# Side-chain changes in a minibinder against an antibiotic biosynthesis monooxygenase

A phenylalanine, the second of an adjacent pair in a helix, is the landmark of the surface examined here. It belongs to the target, an antibiotic biosynthesis monooxygenase from Bacteroidota, possibly shown as a single domain. All structures and binding outcomes were computed, and none was measured.

Target sequence: MKTISQLLLLIGLFFTSTSIAQTNKKNMNTAKNYTVEIIRYTIPQEQRSNFEKAYSDAGKFLQASPYCLGYEIIHGEEEPEHYIVTIHWTSMDDHLSKFRKSSEFGGFFNLVRQFFTNIEEMKHYNLTSVSWSKEK

Starting binder, 66 residues: DLEDELFDILDYNYDDEEEAKKKLRNLLKRAKRELKKHGDEDAEEAINLIKKAFKIFFGEDEDEEQ

Backbone model:
């Protein structure tokens, strides 16, 4: 007197253990892909206000992207001609393969491409586990 | 225009890096012909942008005419 319903319940119990193990393995690998893009610029004095405005306006497209985690534009104190733009990406592949093909890239790049010749260096860096921040 | 083509090429799949380089080299050859033929200021700027792109994105000089 065995029913089909009793057989299906037994089979369903065997699948749950496998899913838990797979989830744990995935979580251990995701942190390795986080990327910080560093762009060093040399900007002539007469262009600095325009540069900062262009990046302020372009930031809206970075904010709209699911692949951008944050950005900062910092200005040199010892070297006032220099800027560093930092852009935090979910991964290098997400930046170069997905963001670059998005409409958000089109909007972003249209605003900042005028400064492309001012780039001194553009590199990606993996975020390591070595970090610390003081609370407010 | 040459600048728009440059930026379209730079939107490459990461697995297709050699194809992007090939397209950039061909674009560079076209820009050099336009400069030689017309003395076009836009072609000169495009040449400079393409050279910059090779250095920034690939770590290479653009001197390979292949």
């Amino acid at each position: 007197m065995k029913t089909i319903s009793q057989l299906l319940l037994l089979i369903g119990l065997f699948f749950t253990s496998t899913s838990i193990a797979q989830t744990n393995k995935k979580n251990m690998n995701t942190a390795k892909n986080y990327t910080v893009e560093i762009i060093r610029y040399t900007i002539p004095q007469e262009q600095r206000s325009n540069f900062e405005k262009a990046y302020s306006d372009a930031g809206k497209f970075l904010q709209a992207s699911p692949y951008c985690l944050g950005y900062e534009i910092i200005h040199g104190e010892e070297e006032p001609e220099h800027y560093i733009v930092t852009i935090h990406w979910t991964s290098m592949d997400d930046h170069l393969s997905k963001f670059r093909k998005s409409s958000e890239f089109g909007g972003f790049f249209n605003l900042v491409r005028q400064f492309f010749t001012n780039i001194e260096e553009m590199k990606h860096y993996n975020l390591t586990s070595v970090s610390w921040s003081k609370e407010k | 225009d040459l600048e728009d083509e440059l930026f379209d090429i730079l939107d490459y799949n990461y697995d297709d890096e050699e194809e992007a380089k090939k397209k950039l080299r061909n674009l560079l050859k076209r820009a050099k012909r336009e400069l030689k033929k017309h003395g076009d200021e836009d072609a000169e700027e495009a040449i400079n942008l393409i050279k910059k792109a090779f250095k920034i994105f690939f770590g290479e000089d653009e001197d390979e005419e292949q």

The starting binder had no reliably modelled position on the target. Each trial changed the working design, meaning the best binder so far, and was compared with it. All changes refer to binder residues.

## Trial 1: D4K + L10K + D11S + Y12W

D4K + L10K + D11S + Y12W lowered predicted affinity. These changes made the binder's first helix more positive and added a bulky indole. Neither version docked convincingly, so contacts could not explain the decline.

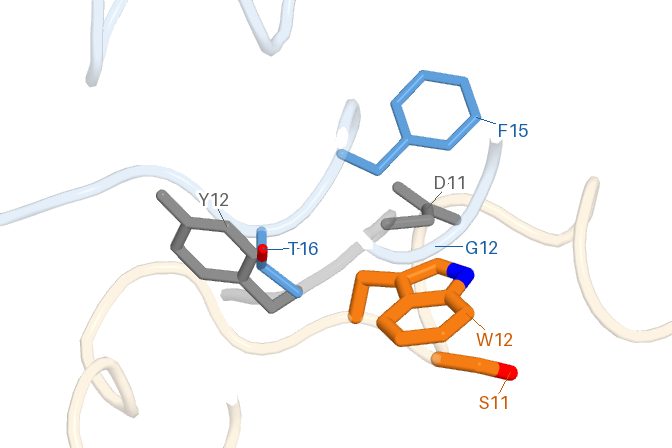
Y12W and D11S with target Gly12, Phe15 and Thr16, the old binder overlaid on the new pose, with old side chains gray, new ones orange and target residues blue. The close-ups each come from a single predicted structure, whose polar contacts are dashed; the text follows the consensus of the predictions, so the two can differ.

## Trial 2: D4E + L10A + A53L + I56L

Predicted affinity was lower with D4E + L10A + A53L + I56L. Hydrophobic bulk was removed from helix 1 and added to helix 3, but the binder's placement stayed uncertain and the starting design was retained.

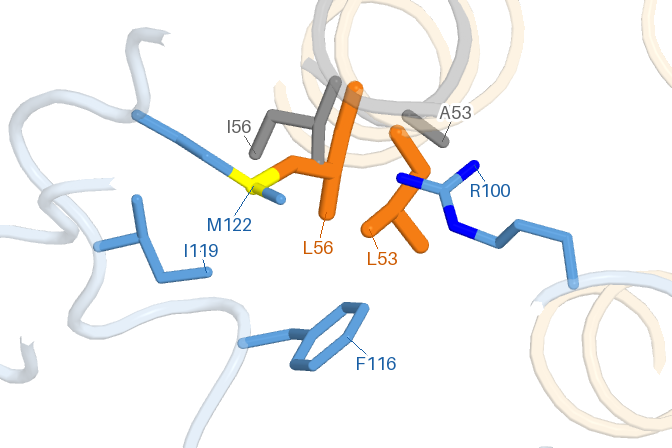
I56L and A53L with target Arg100, Phe116, Ile119 and Met122, the old binder overlaid on the new pose.

## Trial 3: K52W + F57I

K52W + F57I also gave lower predicted affinity. Helix 3 exchanged a lysine for a large aromatic group and a phenyl ring for a branched aliphatic one, without producing a dependable interface.

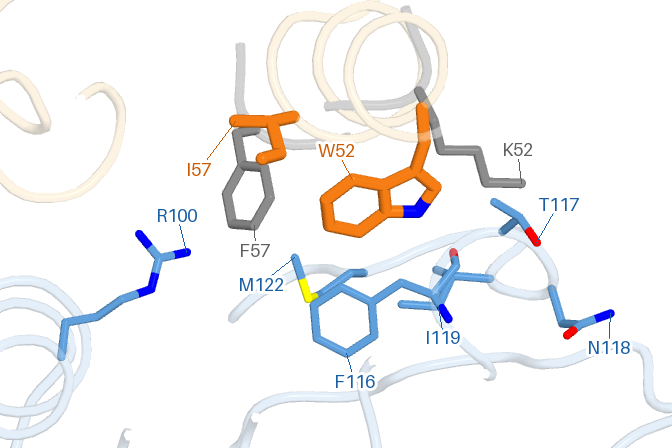
K52W and F57I with target Arg100, Phe116, Ile119 and Met122.

## Trial 4: D11L + L49W + K52L + F57N

With D11L + L49W + K52L + F57N, predicted affinity was lower. Two charged side chains became leucines, position 49 grew and position 57 turned polar. The docking remained too uncertain to assign a cause.

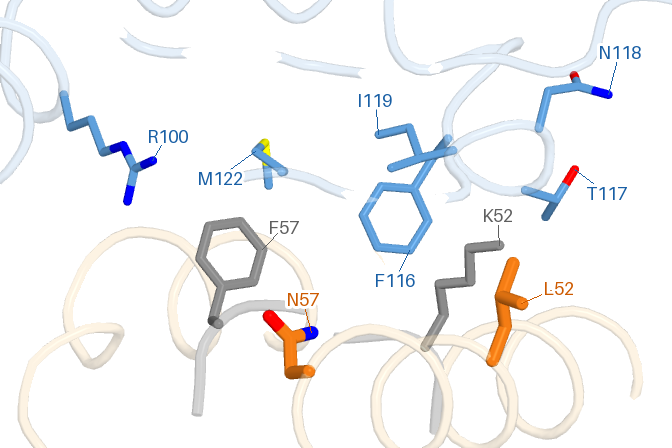
K52L and F57N with target Arg100, Phe116, Ile119 and Met122.

## Trial 5: F7R + N13T

F7R + N13T reduced predicted affinity. A positive charge replaced an aromatic ring in helix 1, and the following loop gained a threonine. Again there were no trustworthy contacts to interpret.

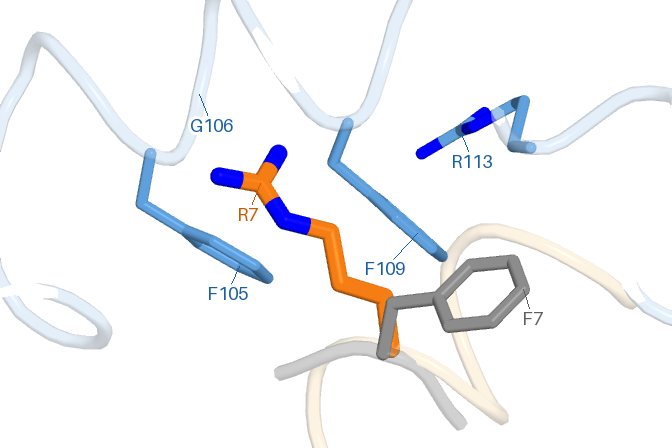
F7R with target Phe105, Gly106, Phe109 and Arg113.

## Trial 6: F7L + I56F

Predicted affinity was higher with F7L + I56F, which became the working design. A defined interface appeared. In helix 1, binder Leu7 lay against target Phe116, while in helix 3, Phe56 covered target Ile119, Glu121 and Met122. Both new side chains plausibly buried nonpolar surface, although their contributions could not be separated.

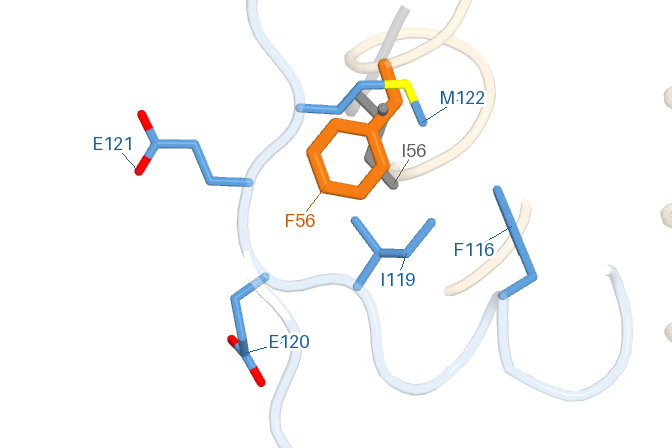
I56F with target Phe116, Ile119, Glu121 and Met122.

## Trial 7: D11Q + L49Q

D11Q + L49Q gave much higher predicted affinity and was carried forward. Binder Asp11 had contacted target Phe109 and formed a salt bridge with Arg113. Gln11 gave up that bridge, kept Phe109, and hydrogen-bonded to the backbone of target Gly106 and Asn110. Unlike a carboxylate, its amide can donate hydrogen bonds to backbone carbonyls, which may have helped.

In helix 3, Gln49 touched target Thr117 as leucine had. Binder Leu7 also gained contact with target Arg113, and Tyr14 with target Lys101 and Ser102.

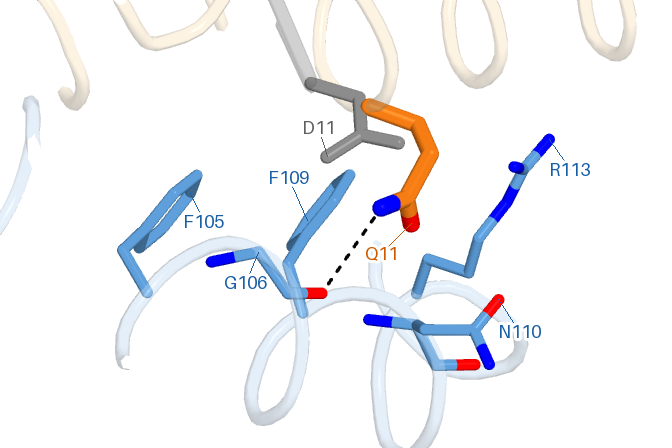
D11Q with target Gly106, Phe109, Asn110 and Arg113.

## Trial 8: D8N + Q11G + K52W + F57Y

Predicted affinity was much lower after D8N + Q11G + K52W + F57Y, and the binder lost its defined placement. Four interface residues had been altered at once. Binder Asp8 had paired with target Arg113, Gln11 had bonded to target backbone, and Lys52 had done likewise at Phe116 and Ile119. Binder Phe57 had nestled among target Arg100, Phe105, Phe109 and Phe116. No single change could be blamed.

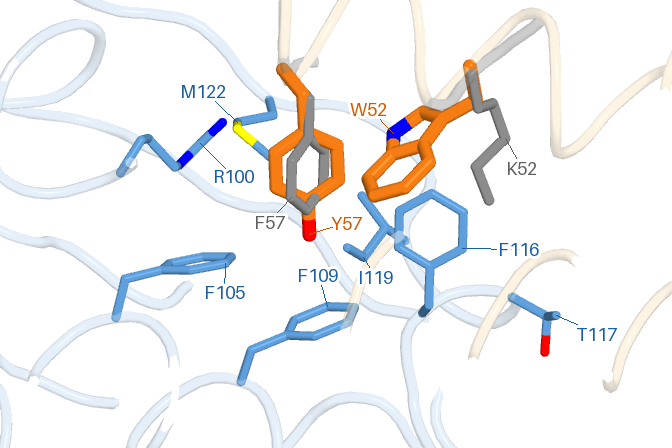
F57Y and K52W with target Arg100, Phe105, Phe109, Phe116 and Ile119, the variant overlaid on the earlier design's pose.

## Trial 9: D8R + Y14T

D8R + Y14T sharply lowered predicted affinity. Arginine at binder position 8 replaced the salt bridge to target Arg113 with a glancing contact between like charges. In the loop, binder Tyr14 had spread across target Lys101, Ser102, Ser103, Phe105 and Gly106. The smaller threonine reached only Phe105 and Arg100, bonding to the latter's backbone.

Binder Gln11 traded its backbone bonds for a bond to target Arg113, and Lys52 lost its bond to target Phe116. Both charge reversal and reduced coverage probably mattered.

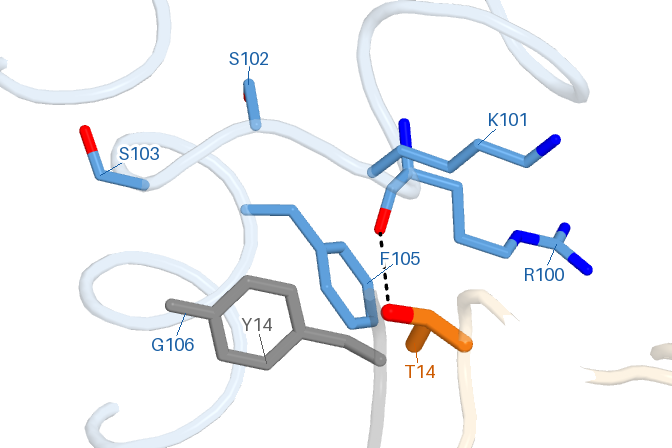
Y14T with target Arg100, Lys101, Ser102, Ser103, Phe105 and Gly106.

## Trial 10: L7E + Q49W

With L7E + Q49W, predicted affinity was far lower. Binder Glu7 formed a salt bridge with target Arg113 but lost leucine's contact with Phe116. Binder Trp49 extended beyond target Thr117 to Phe116 and Ile119, while Lys52 lost its backbone bonds to those two residues. The indole may have crowded out the lysine, and the new ion pair evidently did not compensate for the losses.

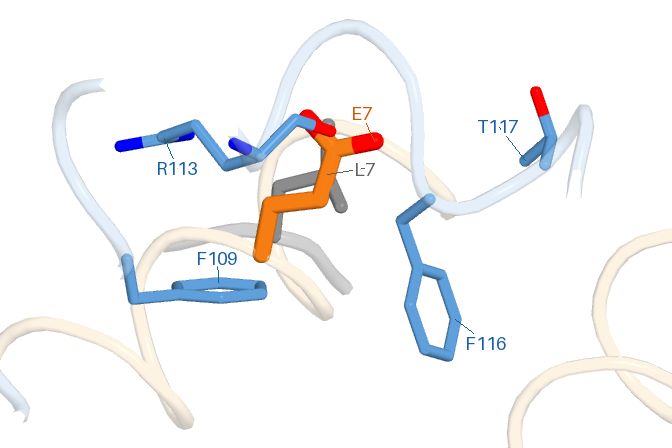
L7E with target Phe109, Arg113, Phe116 and Thr117.

## Trial 11: D1N + Q11D + A53G + D63S

D1N + Q11D + A53G + D63S produced much lower predicted affinity. Back at position 11, aspartate touched only target Phe109, without glutamine's backbone bonds. Binder Tyr14 also withdrew from target Ser102, Phe105 and Gly106.

Binder positions 1 and 63 made no lasting target contact in either version, and position 53 only grazed target Phe116. Q11D was therefore the likeliest cause, though glycine could also have weakened helix 3.

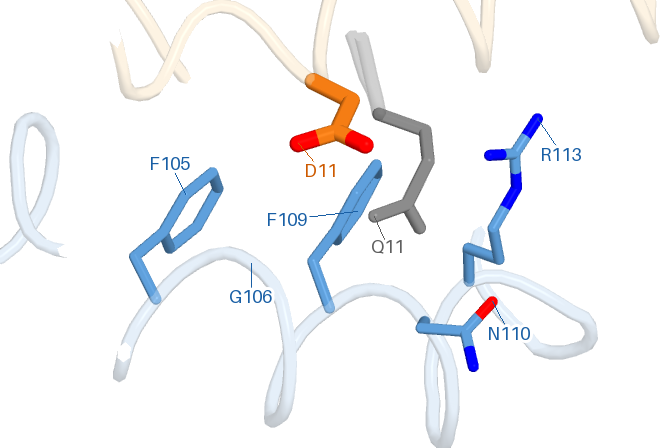
Q11D with target Gly106, Phe109, Asn110 and Arg113.

## Trial 12: D8K + F57L

Predicted affinity fell steeply with D8K + F57L, and the model no longer placed the binder reliably. Lysine removed the negative charge that had paired with target Arg113. Leucine removed the ring that had met target Arg100 and three phenylalanines. Either loss could have undone the interface.

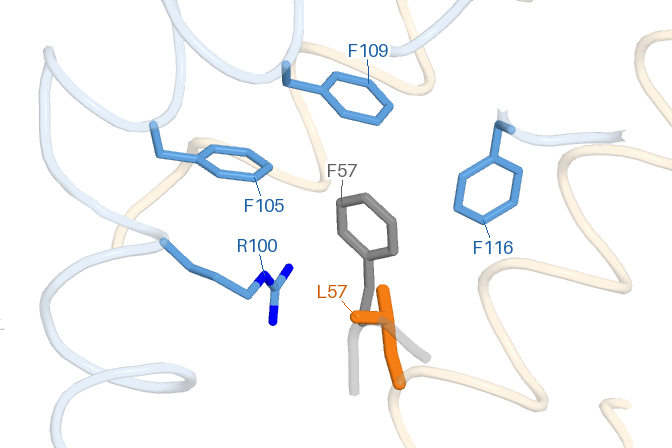
F57L with target Arg100, Phe105, Phe109 and Phe116.

## Trial 13: L7Q + F56Y

L7Q + F56Y left predicted affinity far lower. Binder Gln7 kept target Arg113 but lost Phe116, as glutamate had, suggesting that this ring preferred a nonpolar neighbour. Binder Tyr56 retained target Phe116, Ile119 and Met122 but lost Glu121. Binder Lys52 also lost its contacts with target Phe116 and its packing against Ile119, so the disturbance spread beyond the changed positions.

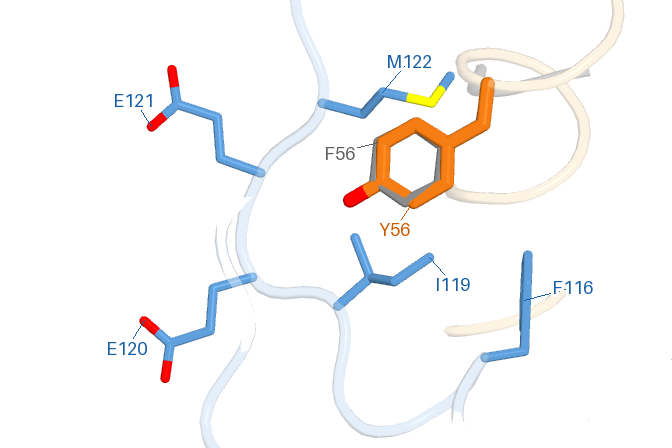
F56Y with target Phe116, Ile119, Glu121 and Met122.

## Trial 14: A53G + F56L

Predicted affinity was lower with A53G + F56L. Binder Leu56 still met target Phe116 and Met122 but no longer reached Ile119 or Glu121, suggesting that it covered this patch less well than a phenyl ring. Position 53 stayed at the edge of target Phe116, although glycine's flexibility may have carried its own cost.

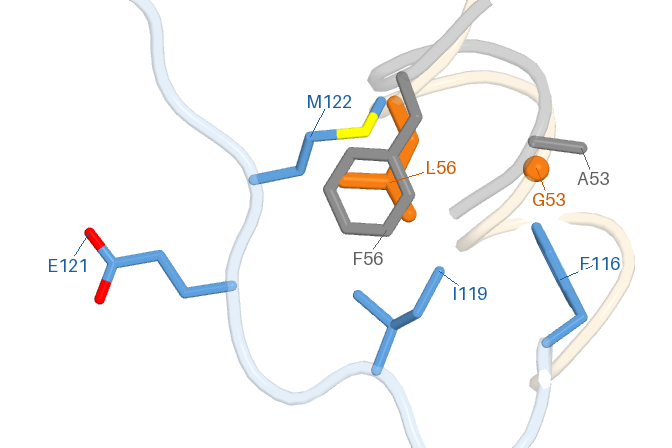
F56L and A53G with target Phe116, Ile119, Glu121 and Met122.

## Trial 15: E3I + Q11L

E3I + Q11L left predicted affinity essentially unchanged and was not adopted. In helix 1, binder Ile3 touched target Thr117 as glutamate had. Leu11 could not make glutamine's hydrogen bonds, but it rested against target Gly106, Phe109, Asn110 and Arg113. Broader packing may have offset the missing bonds, unless Ile3 masked a loss.

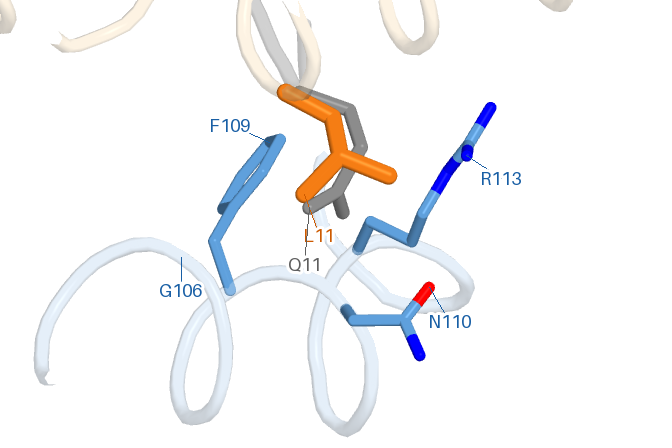
Q11L with target Gly106, Phe109, Asn110 and Arg113.

## Trial 16: E3I + L6M + G59H + E60I

E3I + L6M + G59H + E60I gave higher predicted affinity and became the working design. In helix 1, Met6 settled against target Phe116, which Leu6 had only brushed, while binder Leu10 lost contact with that ring. In the loop after helix 3, His59 reached target Met92 and Leu96, where glycine had made no lasting contact.

Binder Ile3 kept the contact with target Thr117, and position 60 remained unengaged. The added packing by Met6 and His59 was a plausible explanation, but neither was tested alone.

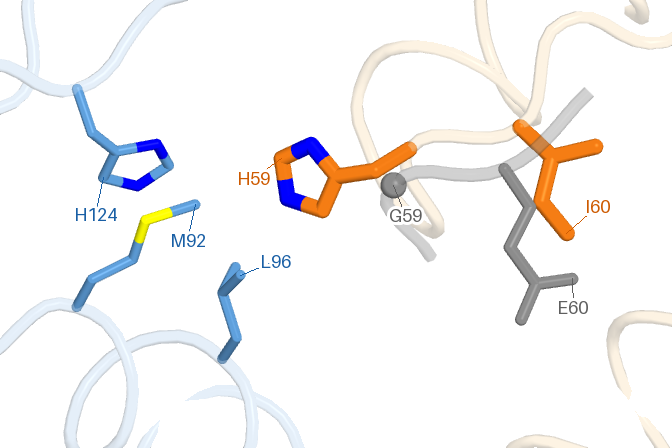
G59H and E60I with target Met92, Leu96 and His124.

## Trial 17: Y12E + E17V

Predicted affinity stayed about level with Y12E + E17V, and the working design was kept. Binder Tyr12 had skimmed target Arg113, whereas Glu12 made no persistent contact. In helix 2, Val17 was as marginal to target Lys101 as glutamate had been. Both positions appeared peripheral.

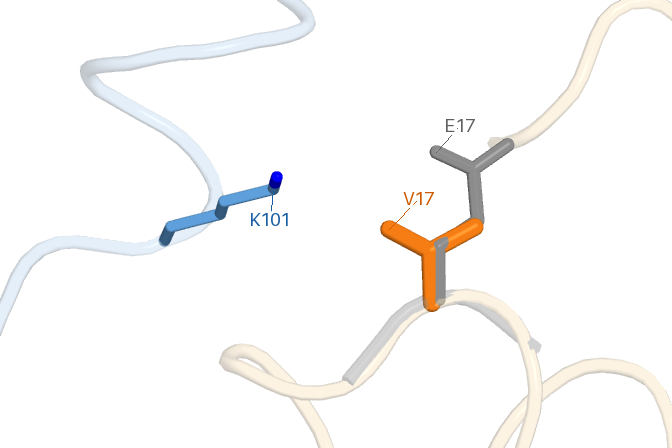
E17V with target Lys101.

## Trial 18: M6L + A53Y

M6L + A53Y lowered predicted affinity. Binder Leu6 maintained contact with target Phe116, and Tyr53 pressed against that ring and hydrogen-bonded to target Arg100. However, binder Phe57 lost target Phe105 and Phe109 while gaining Met122, and Lys52 lost its backbone bond to target Thr117. The bulky tyrosine probably displaced its neighbours from more useful contacts.

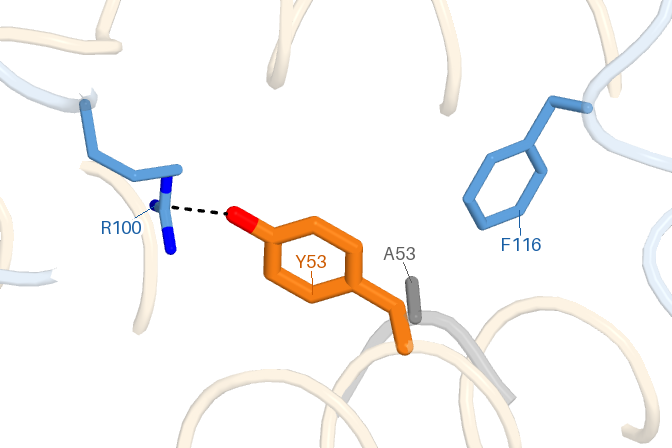
A53Y with target Arg100 and Phe116.

## The resulting design

The best design was that of trial 16, carrying E3I + L6M + F7L + D11Q + L49Q + I56F + G59H + E60I. Its interface was modelled with confidence, and its predicted affinity was much higher than the starting binder's.

Final sequence: DLIDEMLDILQYNYDDEEEAKKKLRNLLKRAKRELKKHGDEDAEEAINQIKKAFKFFFHIDEDEEQ

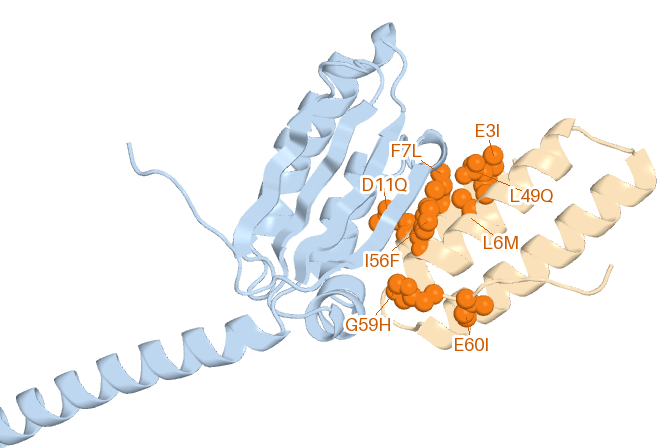
The whole final complex, with the target pale blue, the binder pale orange and side chains that differ from the start as orange spheres.

## What the target favors

The predictions favored nonpolar side chains around target Phe116, supplied by binder Met6, Leu7 and Phe57, with Phe57 and Leu10 also meeting target Phe109. They favored phenylalanine at binder position 56 over target Ile119, Glu121 and Met122, and tyrosine at 14 across the stretch from target Lys101 to Gly106. Binder His59 extended the interface to target Met92 and Leu96.

The favored polar contacts were an acid at binder position 8 facing target Arg113, and Lys52 bonding to the target backbone at Phe116, Thr117 and Ile119. Position 11 suited an uncharged side chain long enough to reach target Gly106 and Asn110, with glutamine and leucine faring similarly.

The predictions disfavored polar residues at binder position 7, positive charge at 8, aspartate at 11, a small residue at 14, replacement of either Phe56 or Phe57, and bulky aromatics at 49, 52 or 53. Because every trial combined changes, these preferences remain inferences. New salt bridges or hydrogen bonds were not enough to raise predicted affinity when established contacts were lost with them.